# Shaping a minibinder against a UBC core domain

The binder covers an exposed strand near the start of the target chain, the loops at either end of it, and a neighbouring helix that mixes hydrophobic and charged side chains. The target is a UBC core domain-containing protein from Dikarya, and the sequence shown may be just one domain of it.

Target sequence: MALSLVLGTLRIECGDNYPDVPPVISFVSKVNLSFVGPNGKVDPMKLPVLANWIPASTLETILVHMRREMAGAHNRKLPQPPEGSVY

Starting minibinder, 94 residues: DEEALPPVATITLRRRDLRTGREETRTIRFYVVDGRLRVILPDGRTVDYDPASIDRIFSALRDELATLPPGSRSLFELTLRLNPERLRALGFRR

Predicted structure:
């Protein structure tokens, strides 16, 4: 299981309605991943833990699921931007 | 001397309380010592894992996240840095 797919900086905003709603998650470091939009924002509809959010979910749960998606065959083979690049 | 060698990985968790603007930072540093993964926790305690593995680095991150108090109106910045060439040379895998 590749931890290197989490490289860089991830921003997690827990807003006023957290944990009733999921946090807003963005990559600060540029990444090319199926669930991340062109501005670095994680699309909550493309990660099941966010799409099916329950208030008992934790930041740990999100990271476990995100790592699993990053390690999937499709994402593993995507070319990644240079290390250190940012949005 | 472990302090003279760079870490093979670091994790930095920054939390900013959006109501007050107060910030805190927690850092976990990872070293390889004689094939063991030595983890230096934010409070300064050390934990050794034998054998060293990538999964232990992720587990340390998971454990640290699980201890964070629930926080409304917080901004977290999570930074993970790896030295993949050094990790691969030491037998770690993607």
């Amino acid at each position: 299981m590749a931890l290197s797919l989490v490289l860089g900086t991830l921003r997690i905003e827990c807003g006023d309605n957290y944990p009733d709603v999921p946090p807003v998650i963005s990559f600060v470091s540029k990444v090319n991943l199926s669930f991340v939009g062109p501005n670095g924002k994680v699309d909550p509809m493309k990660l099941p833990v966010l799409a099916n959010w329950i208030p008992a979910s934790t930041l740990e749960t999100i990271l476990v699921h995100m790592r699993r998606e990053m390690a999937g065959a499709h994402n593993r083979k995507l070319p990644q931007p240079p290390e250190g690049s940012v949005y | 001397d472990e302090e003279a060698l760079p870490p093979v990985a670091t994790i930095t968790l920054r939390r900013r309380d959006l109501r007050t603007g107060r910030e805190e930072t927690r850092t976990i540093r990872f070293y390889v010592v004689d094939g063991r993964l030595r983890v230096i926790l934010p409070d300064g305690r050390t934990v050794d894992y034998d054998p060293a593995s990538i999964d232990r680095i992720f587990s340390a991150l998971r454990d640290e996240l699980a201890t964070l108090p629930p926080g409304s109106r917080s901004l977290f910045e999570l930074t993970l840095r790896l030295n993949p060439e050094r990790l691969r040379a030491l037998g770690f895998r993607r």

All structures and effects on binding described here are computed, not measured.

In the starting design, the binder's fifth strand pairs with the target strand through backbone hydrogen bonds to Gly8, Leu10, Ile12 and Cys14. The binder's first helix lies against target Glu60, Leu63, Val64 and Arg67. Every change is made in the binder, and each variant is compared with the baseline, meaning the best design so far.

## The paired strand and its surroundings

Changing Ser74 to Val, in the pairing strand, is predicted to be neutral. Both residues hydrogen-bond to target Cys14 through the backbone, which needs no particular side chain. The binder helix gains some contacts and loses others, and the baseline keeps serine.

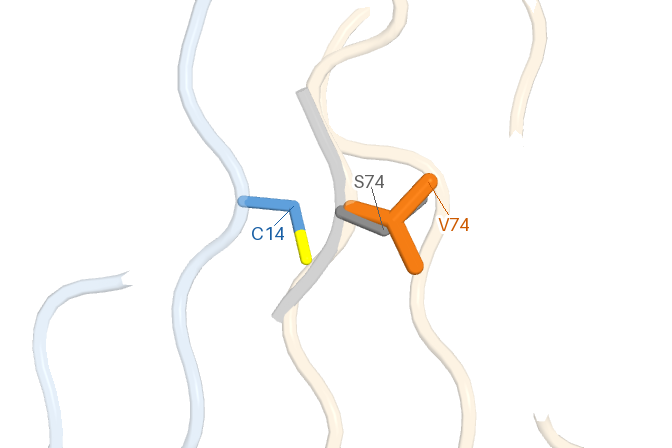
Ser74 to Val beside target Cys14, with the old side chain in gray, the new one in orange and target residues in blue. Each close-up shows one of several predicted models, with close polar atoms joined by dashes; the discussion ignores those that don't recur across predictions.

With Phe76 to Val, in the same strand, predicted binding is improved. Phenylalanine lies against target Cys14 and Leu59. Valine keeps the Leu59 contact and the backbone bond to target Ile12, while binder Pro70 now reaches Cys14 and Leu59, and binder Ser72 meets target Asp16. The smaller, strand-favouring side chain may let the adjoining loop settle closer. Val76 enters the baseline.

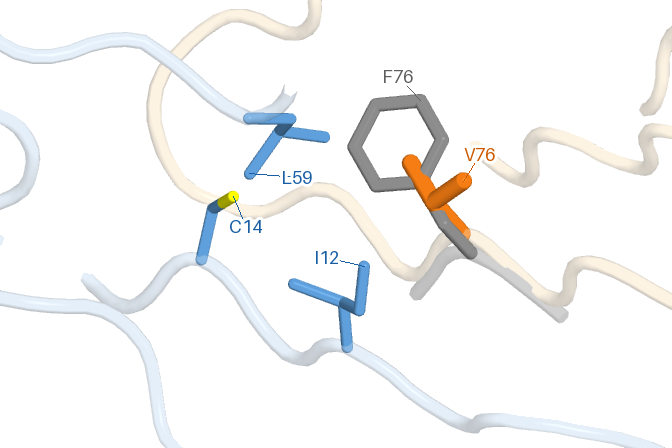
Phe76 to Val, with target Ile12, Cys14 and Leu59.

Ile54 to Ala, in the first helix, sharply reduces predicted binding. Isoleucine only grazes target Met1, and alanine only grazes target Arg67, so their own contacts explain little. The new contacts of binder Pro70 and Ser72 disappear, which suggests an indirect effect on how this baseline sits. The change is dropped.

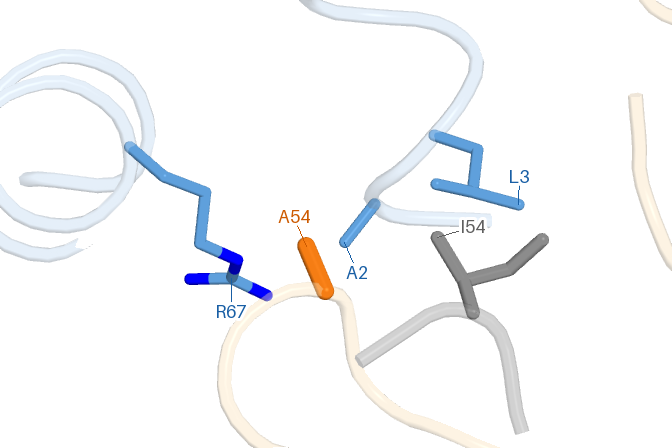
Ile54 to Ala near target Ala2, Leu3 and Arg67, with the old binder laid onto the new pose.

Replacing the loop residue Leu18 with Arg is predicted to be strongly deleterious. Leucine hardly reaches target Glu13, whereas arginine forms a salt bridge with it, but binder Leu78 loses its packing against target Ile12. An exposed ion pair competes with water and may be too weak to offset a disturbance nearby. Leu18 stays.

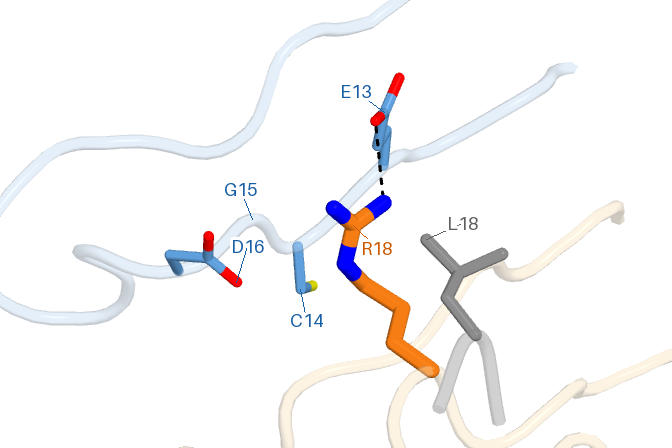
Leu18 to Arg, with target Glu13, Cys14, Gly15 and Asp16.

Leu75 to Val leaves predicted binding unchanged. Either side chain rests against target Arg11 and Glu13, so the shorter one appears sufficient to cover their nonpolar stems. The baseline is unaltered.

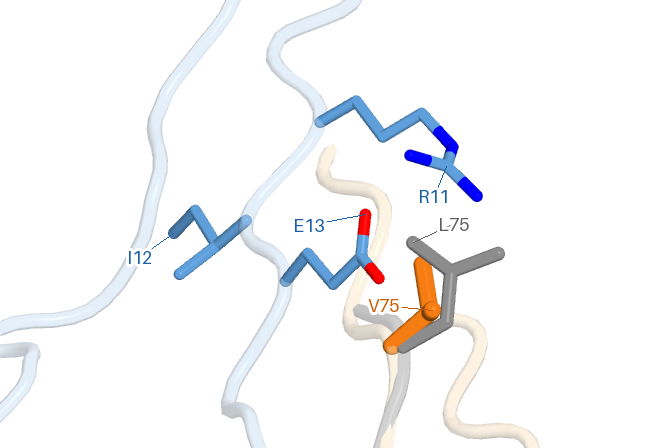
Leu75 to Val, with target Arg11, Ile12 and Glu13.

A variant combining Leu18 to His, Glu77 to Gln and Leu78 to His underperforms badly in silico. It yields no reliable bound arrangement, so its contacts cannot be read. In the baseline, Glu77 forms a salt bridge with target Arg11, and Leu78 sits among target Leu10, Ile12 and Leu63. Removing that charge or putting a polar ring in that hydrophobic spot could each be costly, but none of the three changes can be singled out, and none is kept.

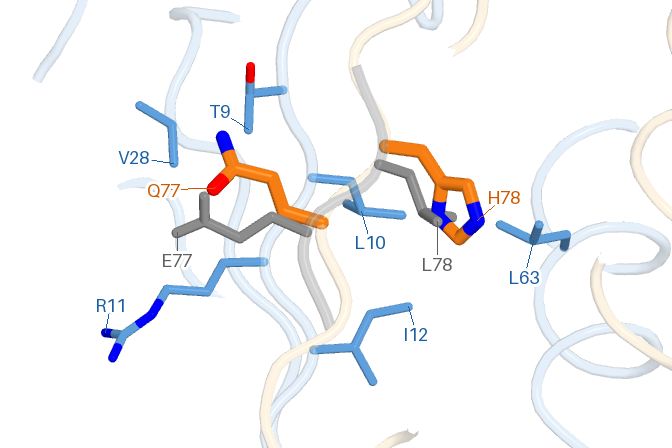
Leu78 to His and Glu77 to Gln, laid onto the earlier design's pose, with target Thr9, Leu10, Arg11, Ile12, Val28 and Leu63.

## The helix contact and the binder's tail

When Arg62 in the first helix becomes Pro, predicted affinity decreases steeply. In the baseline, arginine lies along target Glu60 and Val64 and forms a salt bridge with Glu60. Proline makes no lasting contact, the binder shifts, and its Leu61 and Leu65 leave target Leu63. Proline lacks the backbone NH that a helix needs, so distortion is a likely cause. It is not adopted.

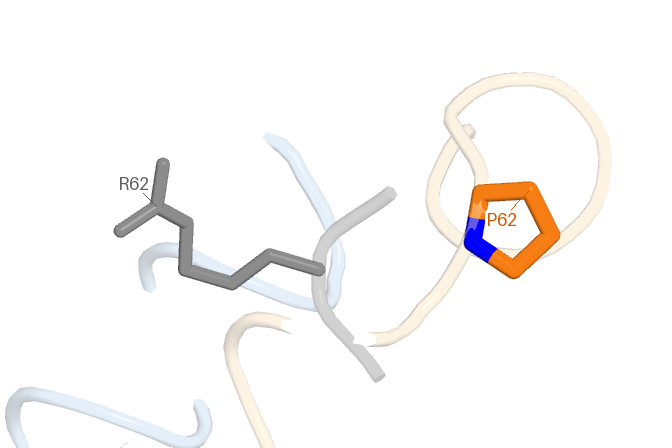
Arg62 to Pro, with the old binder laid onto the new pose and no target residue close enough to draw.

Together, Phe58 to Leu, Ser74 to Ala and Leu87 to Phe are predicted to be highly deleterious. Phe58 spans target Leu63, Val64 and Arg67, whereas leucine touches Glu60 and Leu63 in a shifted complex. Ala74 keeps the backbone bond to target Cys14, and position 87, in the second helix, has no persistent target contact either way. Losing the broad ring is a plausible cause, though this variant does not isolate it. All three are discarded.

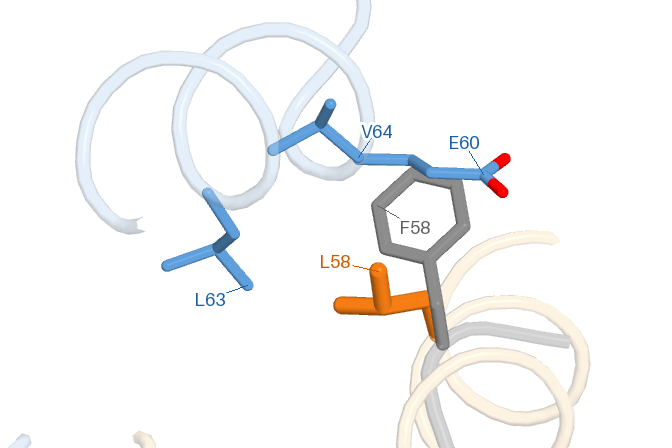
Phe58 to Leu, with target Glu60, Leu63 and Val64 and the old binder laid onto the new pose.

At the binder's C-terminus, Arg94 to Gln is predicted to be neutral. Arginine only brushes target Met1 and Ala2, and glutamine makes no stable contact, so there seems little to lose. The baseline retains arginine.

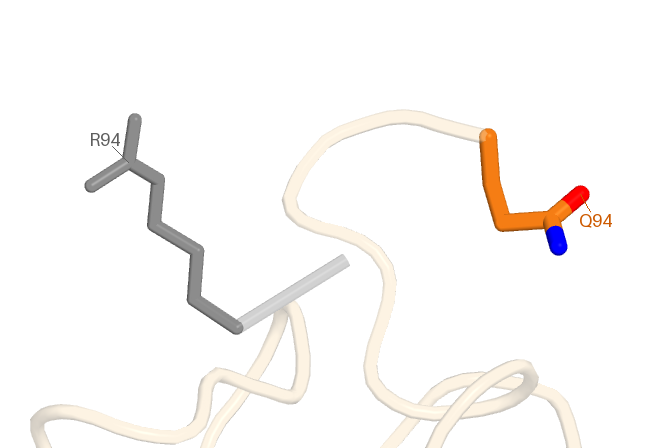
Arg94 to Gln, with the old binder laid onto the new pose and no target residue near enough to show.

Arg62 to Met outperforms the baseline in silico. Methionine gives up the salt bridge to target Glu60 and the contact with Val64, but still lies against Glu60 and now reaches target Leu63. Binder Ala66 also gains a backbone hydrogen bond to Glu60. A flexible, nonpolar side chain that, unlike proline, suits a helix seems to serve this patch better than a charge does. Met62 is carried forward.

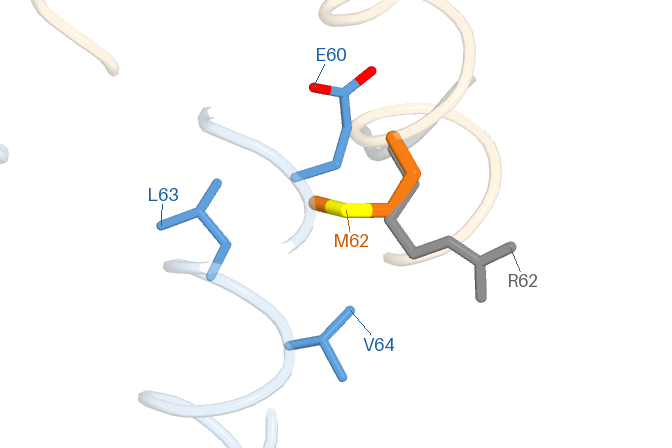
Arg62 to Met, with target Glu60, Leu63 and Val64.

## The strand and the loop leading into it

Making Ser74 to Val, Leu75 to Val and Leu78 to Ile at once is predicted to be beneficial. Val74 adds side-chain packing to its backbone bond with target Cys14, and Val75 still covers target Arg11 and Glu13. Ile78 keeps the backbone bond to target Leu10 but loses touch with target Leu63. The preceding loop trades its Pro70 and Ser72 contacts for hydrogen bonds from binder Arg73 to the backbone of target Gly15, Asp16 and Tyr18.

All three new residues branch at the beta carbon, which favours an extended strand and may steady the pairing. The two valines were each neutral in earlier baselines, and Ile78 is not tested alone, so the credit belongs to the set. All three join the baseline.

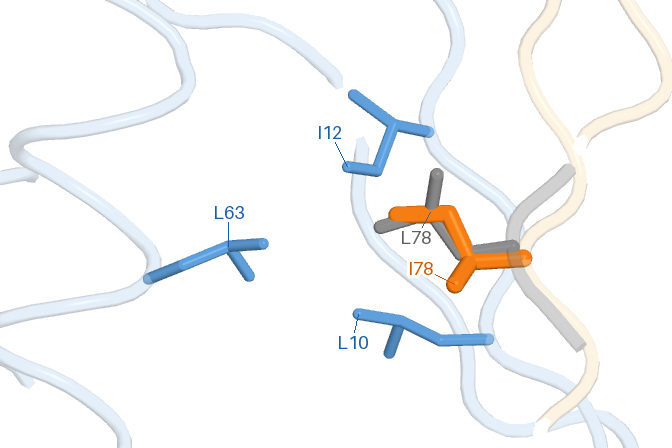
Leu78 to Ile, with target Leu10, Ile12 and Leu63.

With Ala66 to Tyr, Glu77 to Asp and Leu80 to Gly, predicted binding is greatly reduced. Tyr66 loses alanine's backbone bond to target Glu60 and only skims target Leu59. Asp77 keeps the salt bridge to target Arg11 but packs against Thr9 instead, and Gly80 bonds to the backbone of target Val6 as well as Gly8. The binder moves, weakening its helix packing and bringing its Asp63 near the like-charged target Glu60. Added bulk in the helix or a floppier strand could be responsible, and the set is rejected.

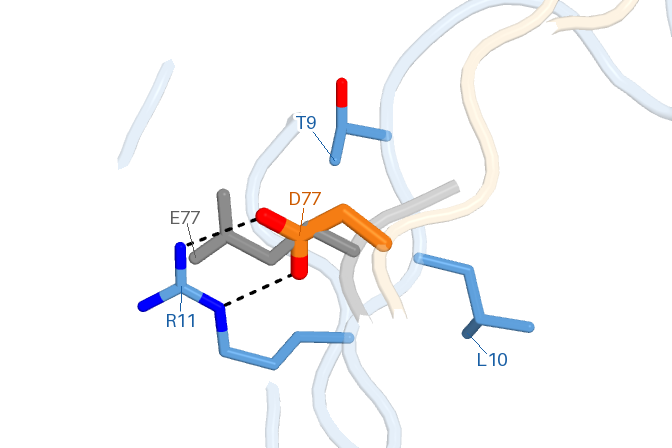
Glu77 to Asp, with target Thr9, Leu10 and Arg11.

The loop variant with Gly71 to Ala, Ser72 to Gly and Arg73 to Ile underperforms in silico. Positions 71 and 72 touch the target lightly at most, before and after. Ile73 rests against target Gly15 and Asp16, but its side chain cannot replace arginine's hydrogen bonds to the target backbone. That loss may explain the result, although moving the glycine could also reshape the loop. The baseline loop stays.

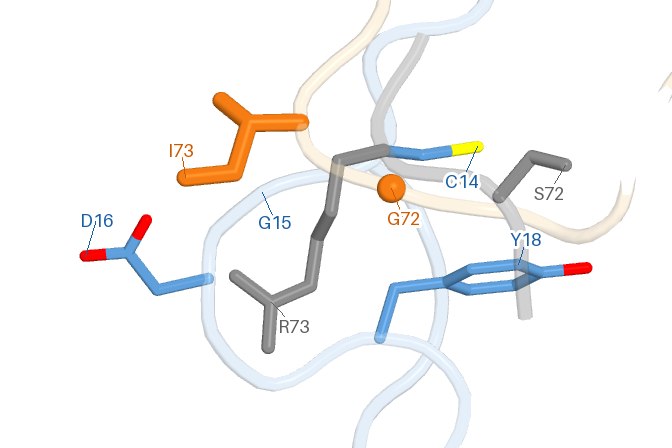
Arg73 to Ile and Ser72 to Gly, with target Cys14, Gly15, Asp16 and Tyr18.

## Around target Arg67 and the rim of the interface

Predicted affinity decreases when Phe58 becomes Asp. The ring's packing against target Leu63, Val64 and Arg67 gives way to a salt bridge with Arg67, while binder Asp55 loses its own bridge to that residue. In effect, hydrophobic cover is surrendered and an ion pair merely moves. Phenylalanine remains.

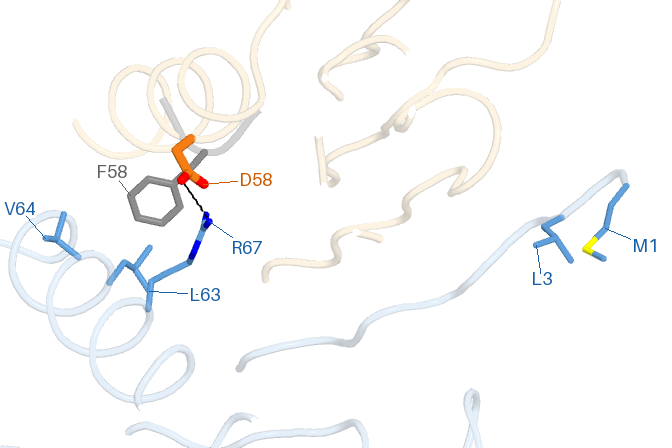
Phe58 to Asp, with target Met1, Leu3, Leu63, Val64 and Arg67.

One helical turn earlier, Asp55 to Ser leaves predicted binding unchanged. The salt bridge to target Arg67 dwindles to a slight touch, and binder Arg73 rearranges its hydrogen bonds, now pairing backbone to backbone with target Cys14 and Gly15. The bridge appears dispensable, and the baseline stands.

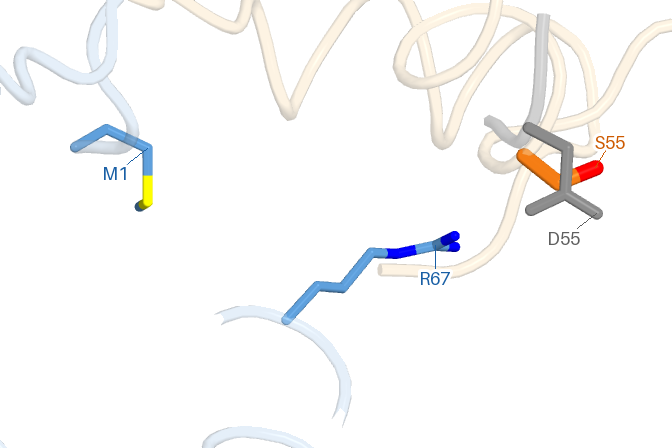
Asp55 to Ser, with target Met1 and Arg67.

Pro84 to Arg, in the second helix, is predicted to be neutral. Proline has no lasting target contact, while arginine lies against target Leu7 and forms a salt bridge with target Glu83. These gains at the rim may only just repay the cost of ordering a long side chain. The change is not retained.

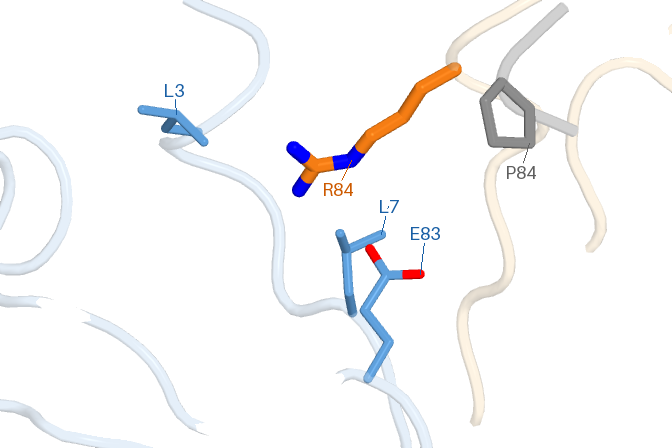
Pro84 to Arg, with target Leu3, Leu7 and Glu83.

For Ile57 to Glu, in the first helix, predicted affinity decreases dramatically. Neither residue holds a contact with the target, yet the binder shifts: its Phe58 leaves target Val64 and Arg67, and its Asp55 loses the salt bridge. Ile57 probably supports the helix from within the binder, where a charge would be poorly tolerated. It stays in place.

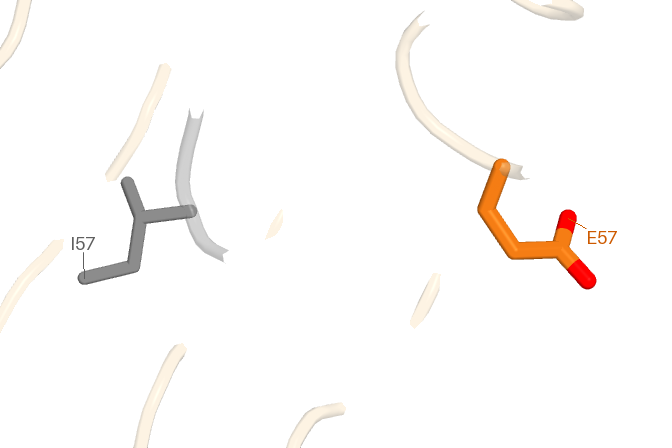
Ile57 to Glu, with the old binder laid onto the new pose and no target residue within drawing range.

In the pairing strand, Leu80 to Phe is predicted to be neutral. The backbone bond to target Gly8 persists and another forms with target Leu7, but the larger ring finds no notable packing. Leucine is kept.

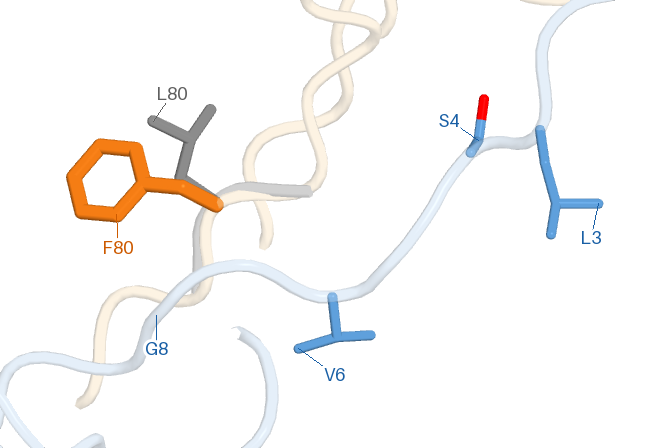
Leu80 to Phe, with target Leu3, Ser4, Val6 and Gly8.

When Ile54 to Ala is made in the current baseline, predicted binding is unchanged. Isoleucine has no stable target contact here, and alanine again just grazes target Arg67. The same change was very costly earlier, when it came with the loss of Pro70 and Ser72 contacts that this baseline already lacks. That might account for the difference, and it shows that a change's effect can depend on its background. Ile54 is retained.

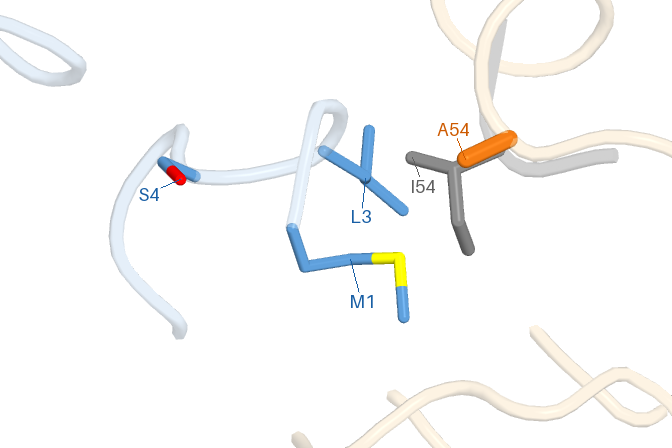
Ile54 to Ala, with target Met1, Leu3 and Ser4.

## The interface as a whole

The best design carries Arg62 to Met, Ser74 to Val, Leu75 to Val, Phe76 to Val and Leu78 to Ile. It far outperforms the starting design in silico, and its interface is modelled with confidence.

Final sequence: DEEALPPVATITLRRRDLRTGREETRTIRFYVVDGRLRVILPDGRTVDYDPASIDRIFSALMDELATLPPGSRVVVEITLRLNPERLRALGFRR

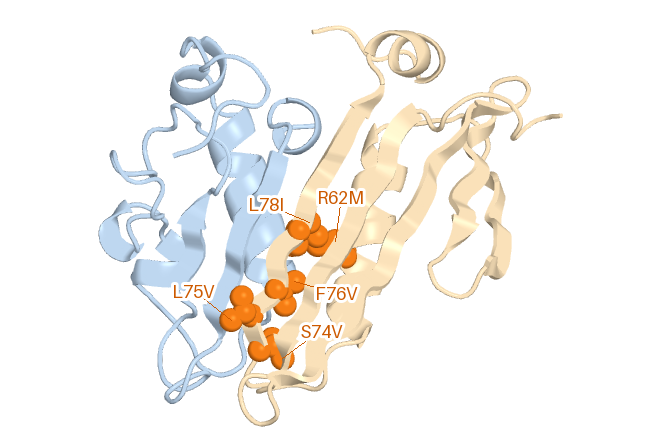
The whole final complex, with the target in pale blue, the binder in pale orange and side chains that differ from the start as orange spheres.

The predictions favour a binder strand, positions 74 to 80, that pairs with the target backbone from Gly8 to Cys14. Compact, beta-branched side chains suit it: valine at 76 and, as a group, valine at 74 and 75 with isoleucine at 78. The best design also keeps Glu77 opposite target Arg11, and Arg73 as a hydrogen-bond donor to the target loop beyond Cys14, although neither is tested alone.

Against target Leu59, Glu60, Leu63 and Val64, the predictions favour an intact helix with a hydrophobic face, offering an aromatic ring at 58, methionine at 62 and leucines at 61 and 65, with nonpolar Ile57 in support. They disfavour proline at 62 and acidic residues at 57 or 58. Positions 55, 84 and 94 tolerate the changes tried. New salt bridges from positions 18, 58 and 84 bring no predicted gain, so nonpolar packing and backbone pairing should not be traded away for them.